# Changes to a nanobody against an RNase H type-1 domain protein

Our target is an RNase H type-1 domain-containing protein from Chloroflexota.

Target sequence: MEGRESCKLVTIMWNFHKVRLARVWVFCDGGLSVADYGDAPRPAPALEFSPGCGALVRNDDGAILDWAWRTLPQVTSVEAEYAGLLLGVELARRQATNEVIFVMDSAVVVGQMTGRFAVNSPRLRRWYRQACEATQRLPKVGFRHVPRAWNPLADALARQAGLPWAALRAQLEKE

Starting nanobody, numbered sequentially along the chain: QVQLQESGGGLVQPGGSLRLSCAASGTIIRLNVMGWYRQAPGKERELVASILDSGDTAYAESVEGRFTISRDNVKNTLYLQMNSLKPEDTAMYYCRDDRTDSWGQGTQVTVSS

Computed backbone of the complex, before any changes:
């Protein structure tokens, strides 16, 4: 017990050079990408999925503090959304902050994480439990559902659509 | 161009049933998270039921056990079976395709004595 108090003091000392933020905004997304063939006919959708997830952290001024993306094994679209949330938790744990607001365009995930919707699917229940455990380790946690048009950078990260960083920044500046 | 067309609303007594339909074109509903939303006068539009690309369903607590969302992938049509209707279910009901953020025009459901 005394060692843990000492560890807390050491942790606080290691953060003296960082400004502690009142809150951060963690934009998360996950999805199933269909390969982009331009004008060519698309193959049957069930055969060509690229599951992925993405997350980015912004401060109150909208500046991007961190971001990441990850490829996923074969999962459903909502499982990919949960993976995006878990990636967002990983990024949030690196921030010195008092509050974390997760921003997602999945009404189902936000509804389940906020208790408005039950989690009846056995597959989703495993993801849900994992998300609950991960978010409980953060300070104050909130969830915001937004229209898809308000989450374009997290969507781009989740798709890994060949967007270079400059294109991602340009897309942000158009908003 | 995505189009969603709701139908099946109407006036019904408490305890009655209605089945809403949403015919979709320009999108393949099997691949998408699809949902039914409702908006009562003076309230925010809220998600009522959703069917996921996996086929799993999710329901708001207020309608669970009474409403059933389903889809016909051949007809590309989304359904909402509403049983045991209550006056508080009175609202405009909207179909939504989550992937394209597309909405239908809505169909009115009125539950009144």

Nothing here has been assayed: every structure and every effect on binding is a model's prediction.

## V33→N

As for V33→N, in the binder's CDR1, the mutant is predicted to bind worse. The valine only grazes the target's S77 and V78, and with asparagine the model finds no convincing placement for the binder. A polar amide may be a poor neighbour for the greasy V78. The starting design remains the running best.

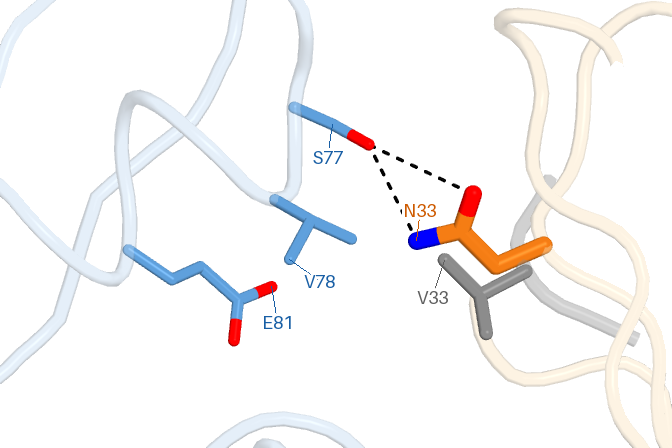
V33→N near the target's S77, V78 and E81, with the old side chain gray, the new one orange and target residues blue. Only one of the repeated predictions is pictured each time, with dashes for its possible hydrogen bonds; the text goes by what most predictions agree on, which may be fewer bonds.

## L31→Y + D53→Y + D56→T

Assuming the binder acquires L31→Y + D53→Y + D56→T, we expect a less stable complex. L31, in CDR1, has no regular partner. In CDR2, though, D53 hydrogen-bonds to the target's S77, including its backbone, and D56 to S121. The mutant cannot be placed reliably. Losing those aspartates is a plausible cause, but we cannot separate the three changes.

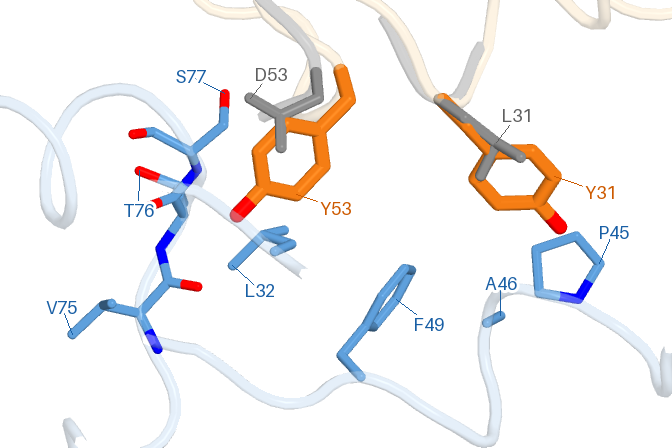
D53→Y and L31→Y, overlaid on the earlier pose, with target residues including F49, T76 and S77.

## S54→L + A58→L + Y59→V

Here we examine S54→L + A58→L + Y59→V, all in CDR2. Predicted binding is enhanced. S54 rests against the target's T76, and leucine reaches R123 as well. A58 meets F117, and leucine adds V108. Y59 skims R116, F117 and A118, while valine skims only F117. Elsewhere, the binder's D53 gains contact with T76, and its E64 loses a hydrogen bond to N120.

The leucines probably bury more nonpolar surface, though no single change can claim the credit. This mutant becomes the running best.

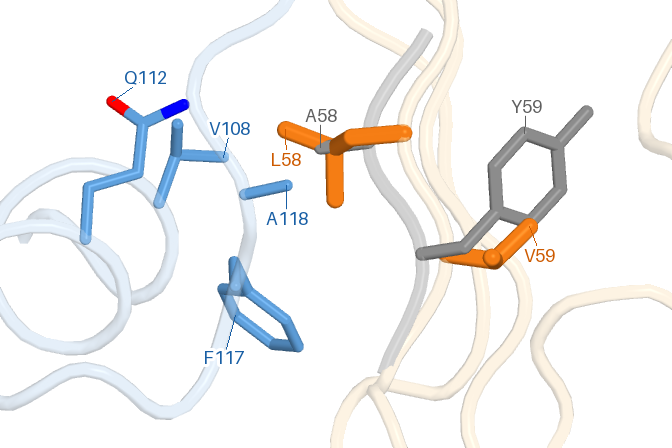
A58→L and Y59→V beside the target's V108, Q112, F117 and A118.

## L52→F + T57→I + L58→V

Now the change is L52→F + T57→I + L58→V, again in CDR2, and the predicted hold is much looser. In the running best, L52 leans on the target's V108, L58 on V108 and F117, and T57 just reaches N120. No dependable complex emerges for the mutant. Phenylalanine may crowd the site while valine falls short, so keeping side chains hydrophobic seems not to be enough.

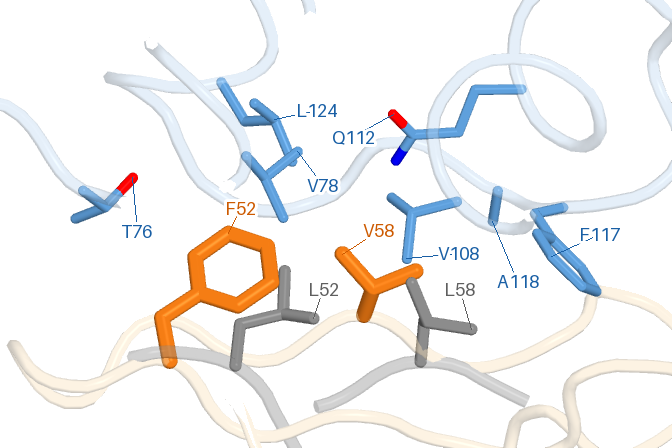
L58→V and L52→F among target residues including V78, V108, F117 and L124.

## L52→I + D53→N + D98→G

With L52→I + D53→N + D98→G, the binder ends up binding far worse in the prediction. These changes affect L52's contact with the target's V108, D53's hydrogen bonds to S77, and a backbone hydrogen bond from D98, in CDR3, to R148. The pose becomes uncertain. Shifted branching, lost charge or a floppier loop could each be responsible.

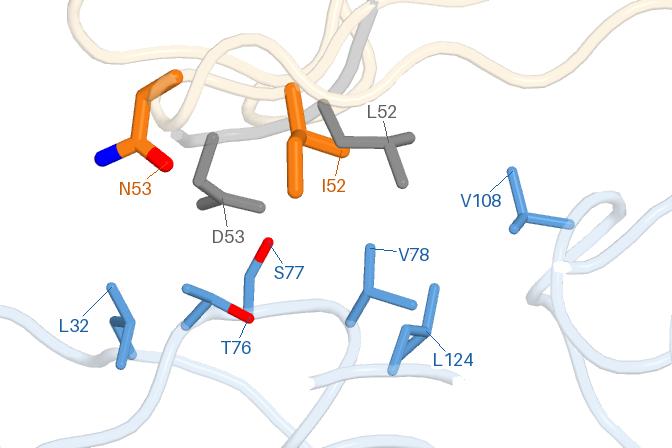
D53→N and L52→I, overlaid on the earlier pose, near target residues including T76, S77, V78 and V108.

## L54→Q + D98→L + R99→F

If the binder takes on L54→Q + D98→L + R99→F, the complex is expected to be much less stable. L54 lies against the target's T76 and R123, while D98 and R99, in CDR3, both bond to R148 through their backbones. The model cannot settle on a pose. Backbone bonds can survive substitution, but two greasy replacements might reshape the loop, and glutamine may suit the leucine's site poorly.

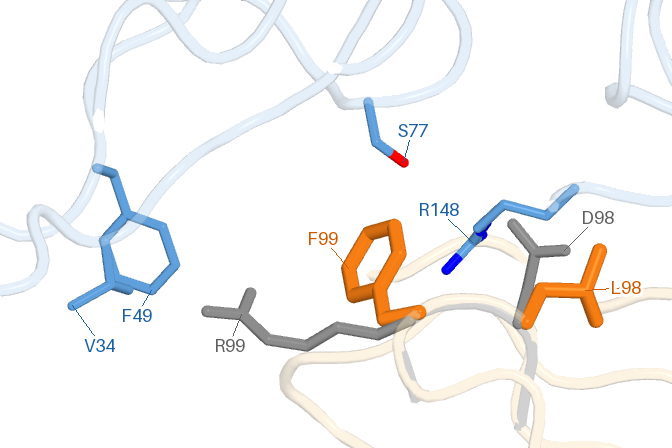
R99→F and D98→L, overlaid on the earlier pose, with the target's V34, F49, S77 and R148.

## L54→S + L58→A + R99→N

We turn to L54→S + L58→A + R99→N. Predicted binding is greatly diminished, and the placement is unreliable. The mutant gives back both CDR2 leucines, which cover the target's T76, R123, V108 and F117. That fits the idea that they matter, but R99, with its backbone bond to R148, changes too.

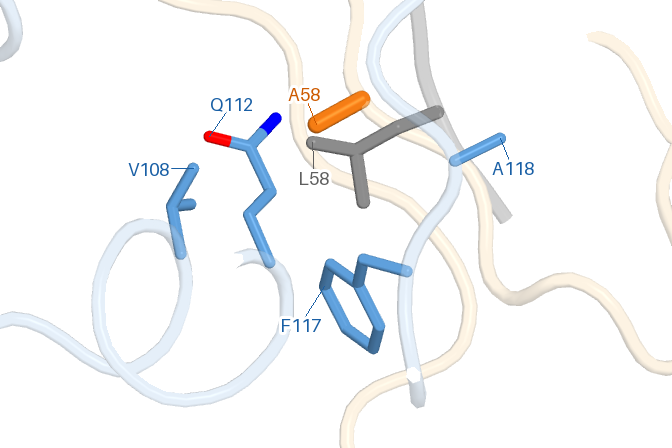
L58→A beside the target's V108, Q112, F117 and A118.

## M34→V

The change is M34→V, in CDR1; the modelled hold is much tighter. Neither methionine nor valine makes lasting contact with the target, so direct contacts do not explain it. The binder's D53 does gain a hydrogen bond to the backbone of the target's V78. This position usually faces a nanobody's core, and valine may adjust how the loops sit. We carry it into the running best.

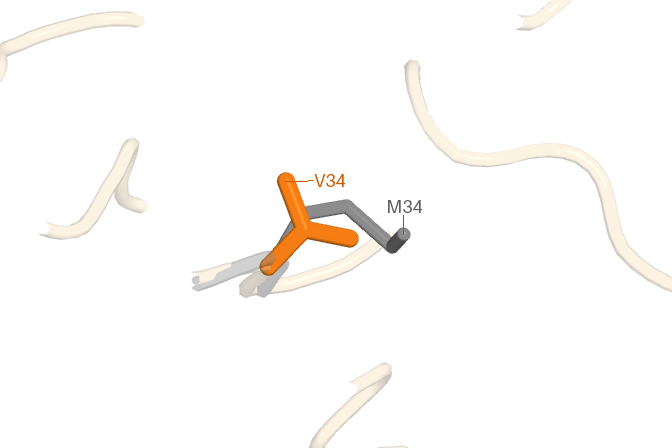
M34→V, with no target residue close enough to be drawn.

## L52→T

As for L52→T, in CDR2, the binder is predicted to bind far worse. Leucine presses against the target's V108; with the shorter, more polar threonine, no trustworthy pose appears. Phenylalanine and isoleucine also appeared here in losing mutants, though alongside other changes, so leucine's particular reach and shape may be what fits.

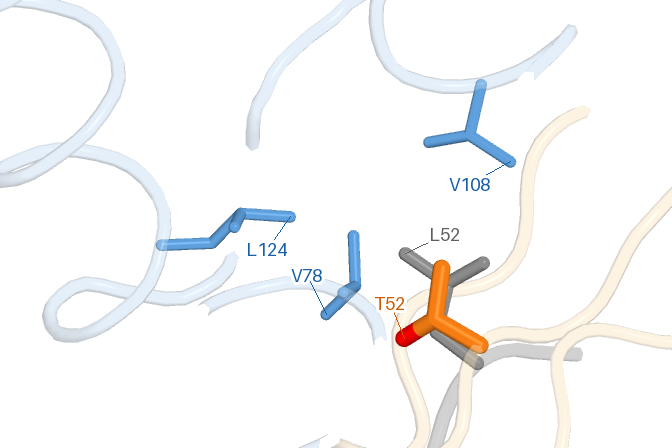
L52→T near the target's V78, V108 and L124.

## S50→N

Assuming the binder acquires S50→N, in CDR2, the computed complex is much less stable. Serine only brushes the target's V108, yet asparagine leaves the pose in doubt. There may be little room for a larger polar group beside that hydrophobic residue. A light contact need not mean a position is free to vary.

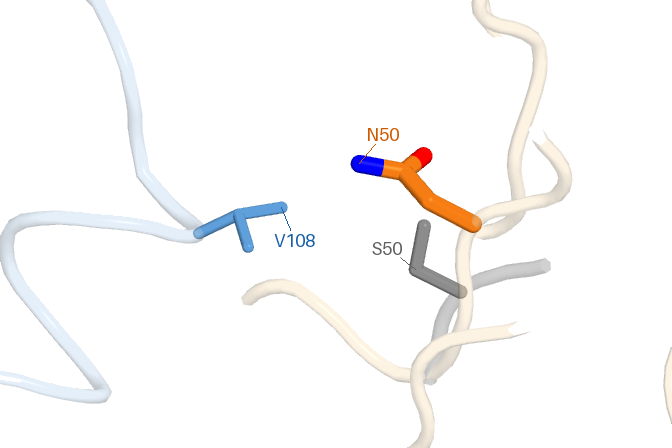
S50→N beside the target's V108.

## D98→E

Here we look at D98→E, in CDR3. Predicted binding is diminished. Both residues make the same backbone hydrogen bond to the target's R148, so the contacts offer no explanation. Glutamate keeps the charge and adds length, but picks up no new interaction.

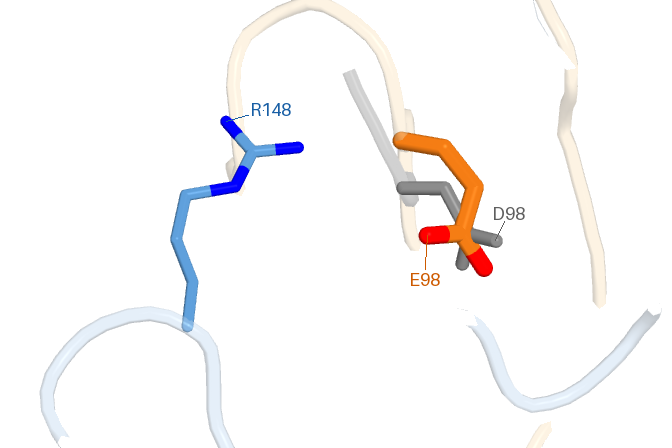
D98→E beside the target's R148.

## L31→G

Our change is L31→G, in CDR1, and the predicted hold is tighter. Leucine grazes the target's Y37, while glycine has no consistent partner. With no contact gained, the reason is unclear; perhaps glycine lets the loop relax, or removes an awkwardly placed side chain. It joins the running best.

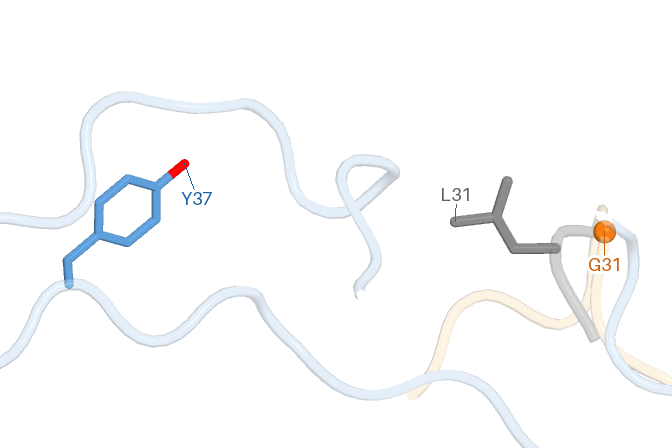
L31→G near the target's Y37.

## D53→P

With D53→P, in CDR2, we expect the binder to end up binding far worse. The aspartate nestles against the target's T76 and S77, hydrogen-bonding to S77 and to the backbones of S77 and V78. The proline mutant has no credible pose. Proline's ring cannot make those bonds, and it may also distort the loop.

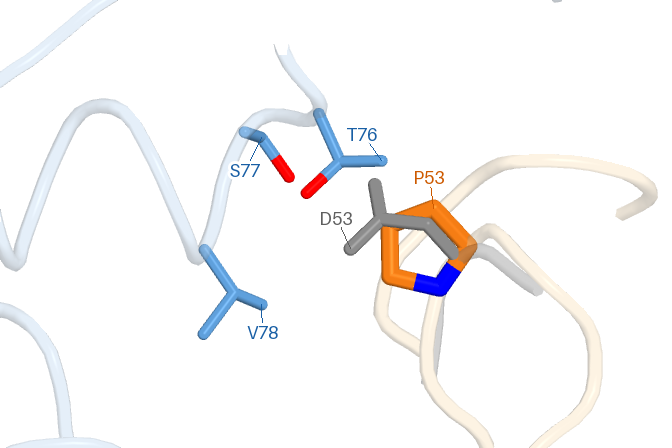
D53→P beside the target's T76, S77 and V78.

## D53→N

Should the binder acquire D53→N alone, the predicted complex is much less stable. Asparagine still touches the target's T76 and bonds to S77 and the V78 backbone. However, it loses the bond to the S77 backbone and the close fit against that residue.

S77 and V78 begin a helix, where exposed backbone NH groups welcome a negative charge. I infer that this site wants a carboxylate, which even a similarly shaped amide cannot replace.

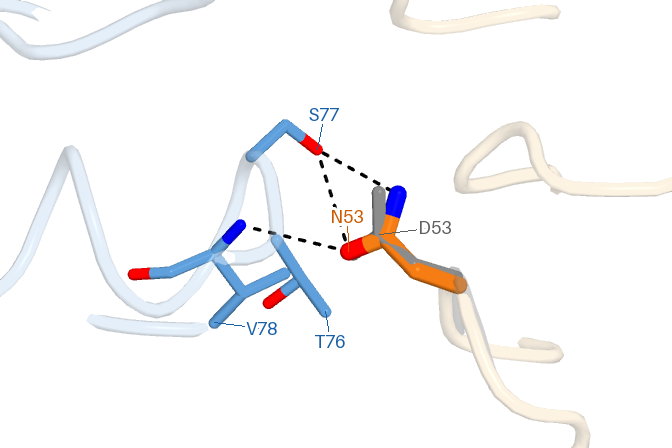
D53→N beside the target's T76, S77 and V78.

## D53→S + L58→M + D98→S

Next we examine D53→S + L58→M + D98→S. Modelled binding is sharply diminished, with no secure placement. The changes touch three parts of the interface: D53's bonds at the target's helix, L58's contact with F117, and D98's backbone bond to R148. Losing the carboxylate at 53 could be enough, although the other changes may contribute.

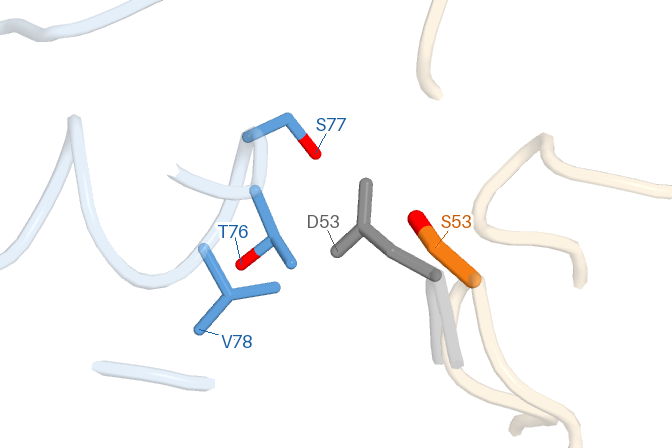
D53→S, overlaid on the earlier pose, with the target's T76, S77 and V78.

## T57→E + L58→M + T100→V

Change: T57→E + L58→M + T100→V. Predicted effect on the hold: much looser. In CDR2, methionine keeps leucine's contact with the target's F117, but glutamate loses T57's faint touch on N120. In CDR3, valine loses T100's faint touch on R148. The binder's R96 also ceases to sit near R148, which should ease repulsion. These small shifts do not account for so large a drop.

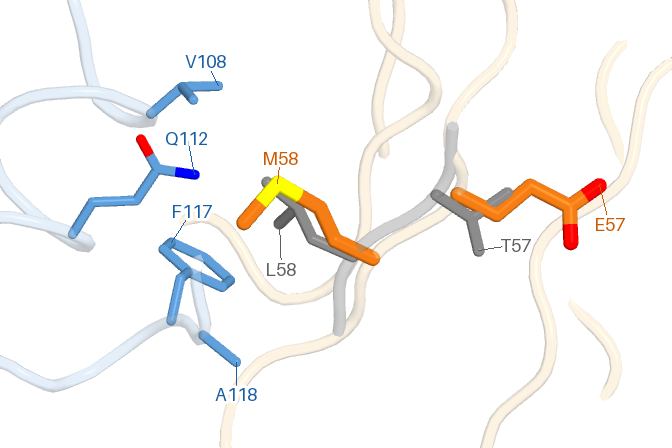
L58→M and T57→E near the target's V108, Q112, F117 and A118.

## V33→I

As for V33→I, in CDR1, the prediction has the binder binding worse. Isoleucine turns valine's glancing touch on the target's S77 and V78 into firm contact with V78, and the binder's D98 gains a salt bridge to R148. But D53 loses its bond to the V78 backbone. The extra bulk may nudge D53 out of place, costing more than the new contacts repay.

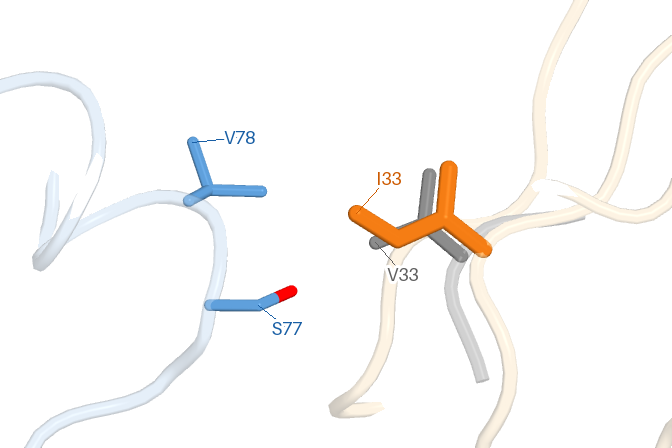
V33→I beside the target's S77 and V78.

## S50→D + V59→T + D101→N

Assuming the binder acquires S50→D + V59→T + D101→N, we expect a far less stable complex. In CDR2, S50 lightly touches the target's V108, and V59 its R116 and F117. In CDR3, D101 lies against R148. The mutant yields no clear pose. Putting a charge beside V108 and removing one beside R148 could both hurt, but neither is isolated.

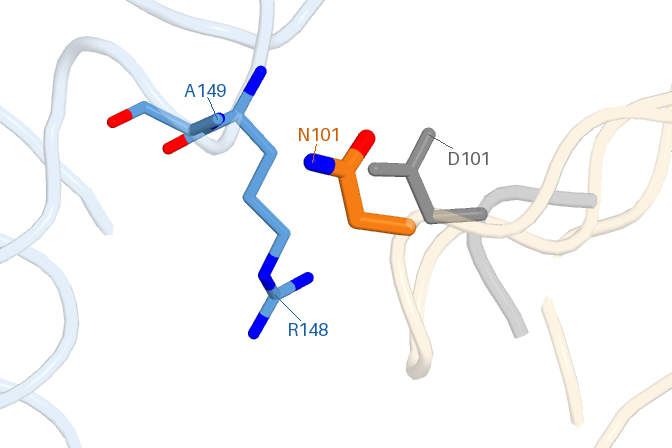
D101→N beside the target's R148 and A149.

## What this target wants

The best design carries L31→G + M34→V + S54→L + A58→L + Y59→V. Its modelled interface is confident, and it is predicted to bind far better than the start.

Final sequence: QVQLQESGGGLVQPGGSLRLSCAASGTIIRGNVVGWYRQAPGKERELVASILDLGDTLVAESVEGRFTISRDNVKNTLYLQMNSLKPEDTAMYYCRDDRTDSWGQGTQVTVSS

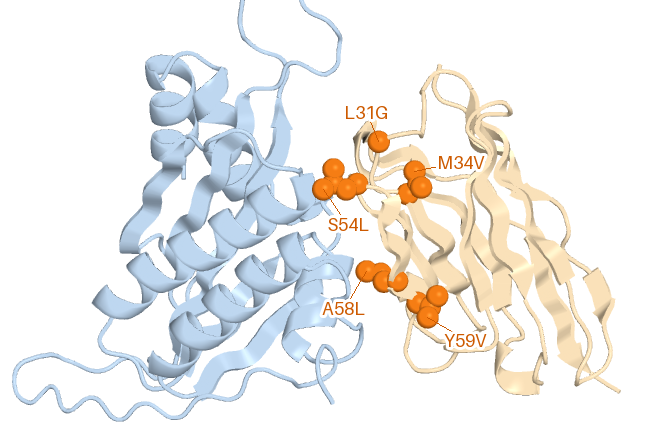
The whole final complex, with the target pale blue, the binder pale orange and side chains that differ from the start as orange spheres.

The predictions favor an interface built around CDR2. Keep aspartate at binder position 53, where it bonds to the start of the target's helix at S77 and V78. Flank it with leucines: L52 against V108, L54 against T76 and R123, and L58 against F117. The evidence for the last two comes only from combined changes. The binder's framework completes the hydrophobic contact, with Y37 on the target's A107, L47 on A107, V108 and F117, and A60 on F117.

In CDR3, the favored design has D98 and D101 meeting the target's R148, although the binder's R96 leaves a like charge nearby. In CDR1, the predictions prefer glycine at 31 and valine at 34, which seem to act indirectly, and valine over asparagine or isoleucine at 33.

They argue against replacing D53, even with asparagine, putting a short polar residue at 52, enlarging S50 with a polar group, or lengthening D98. Added contacts, too, appear to be a poor trade when they disturb D53's hydrogen bonds.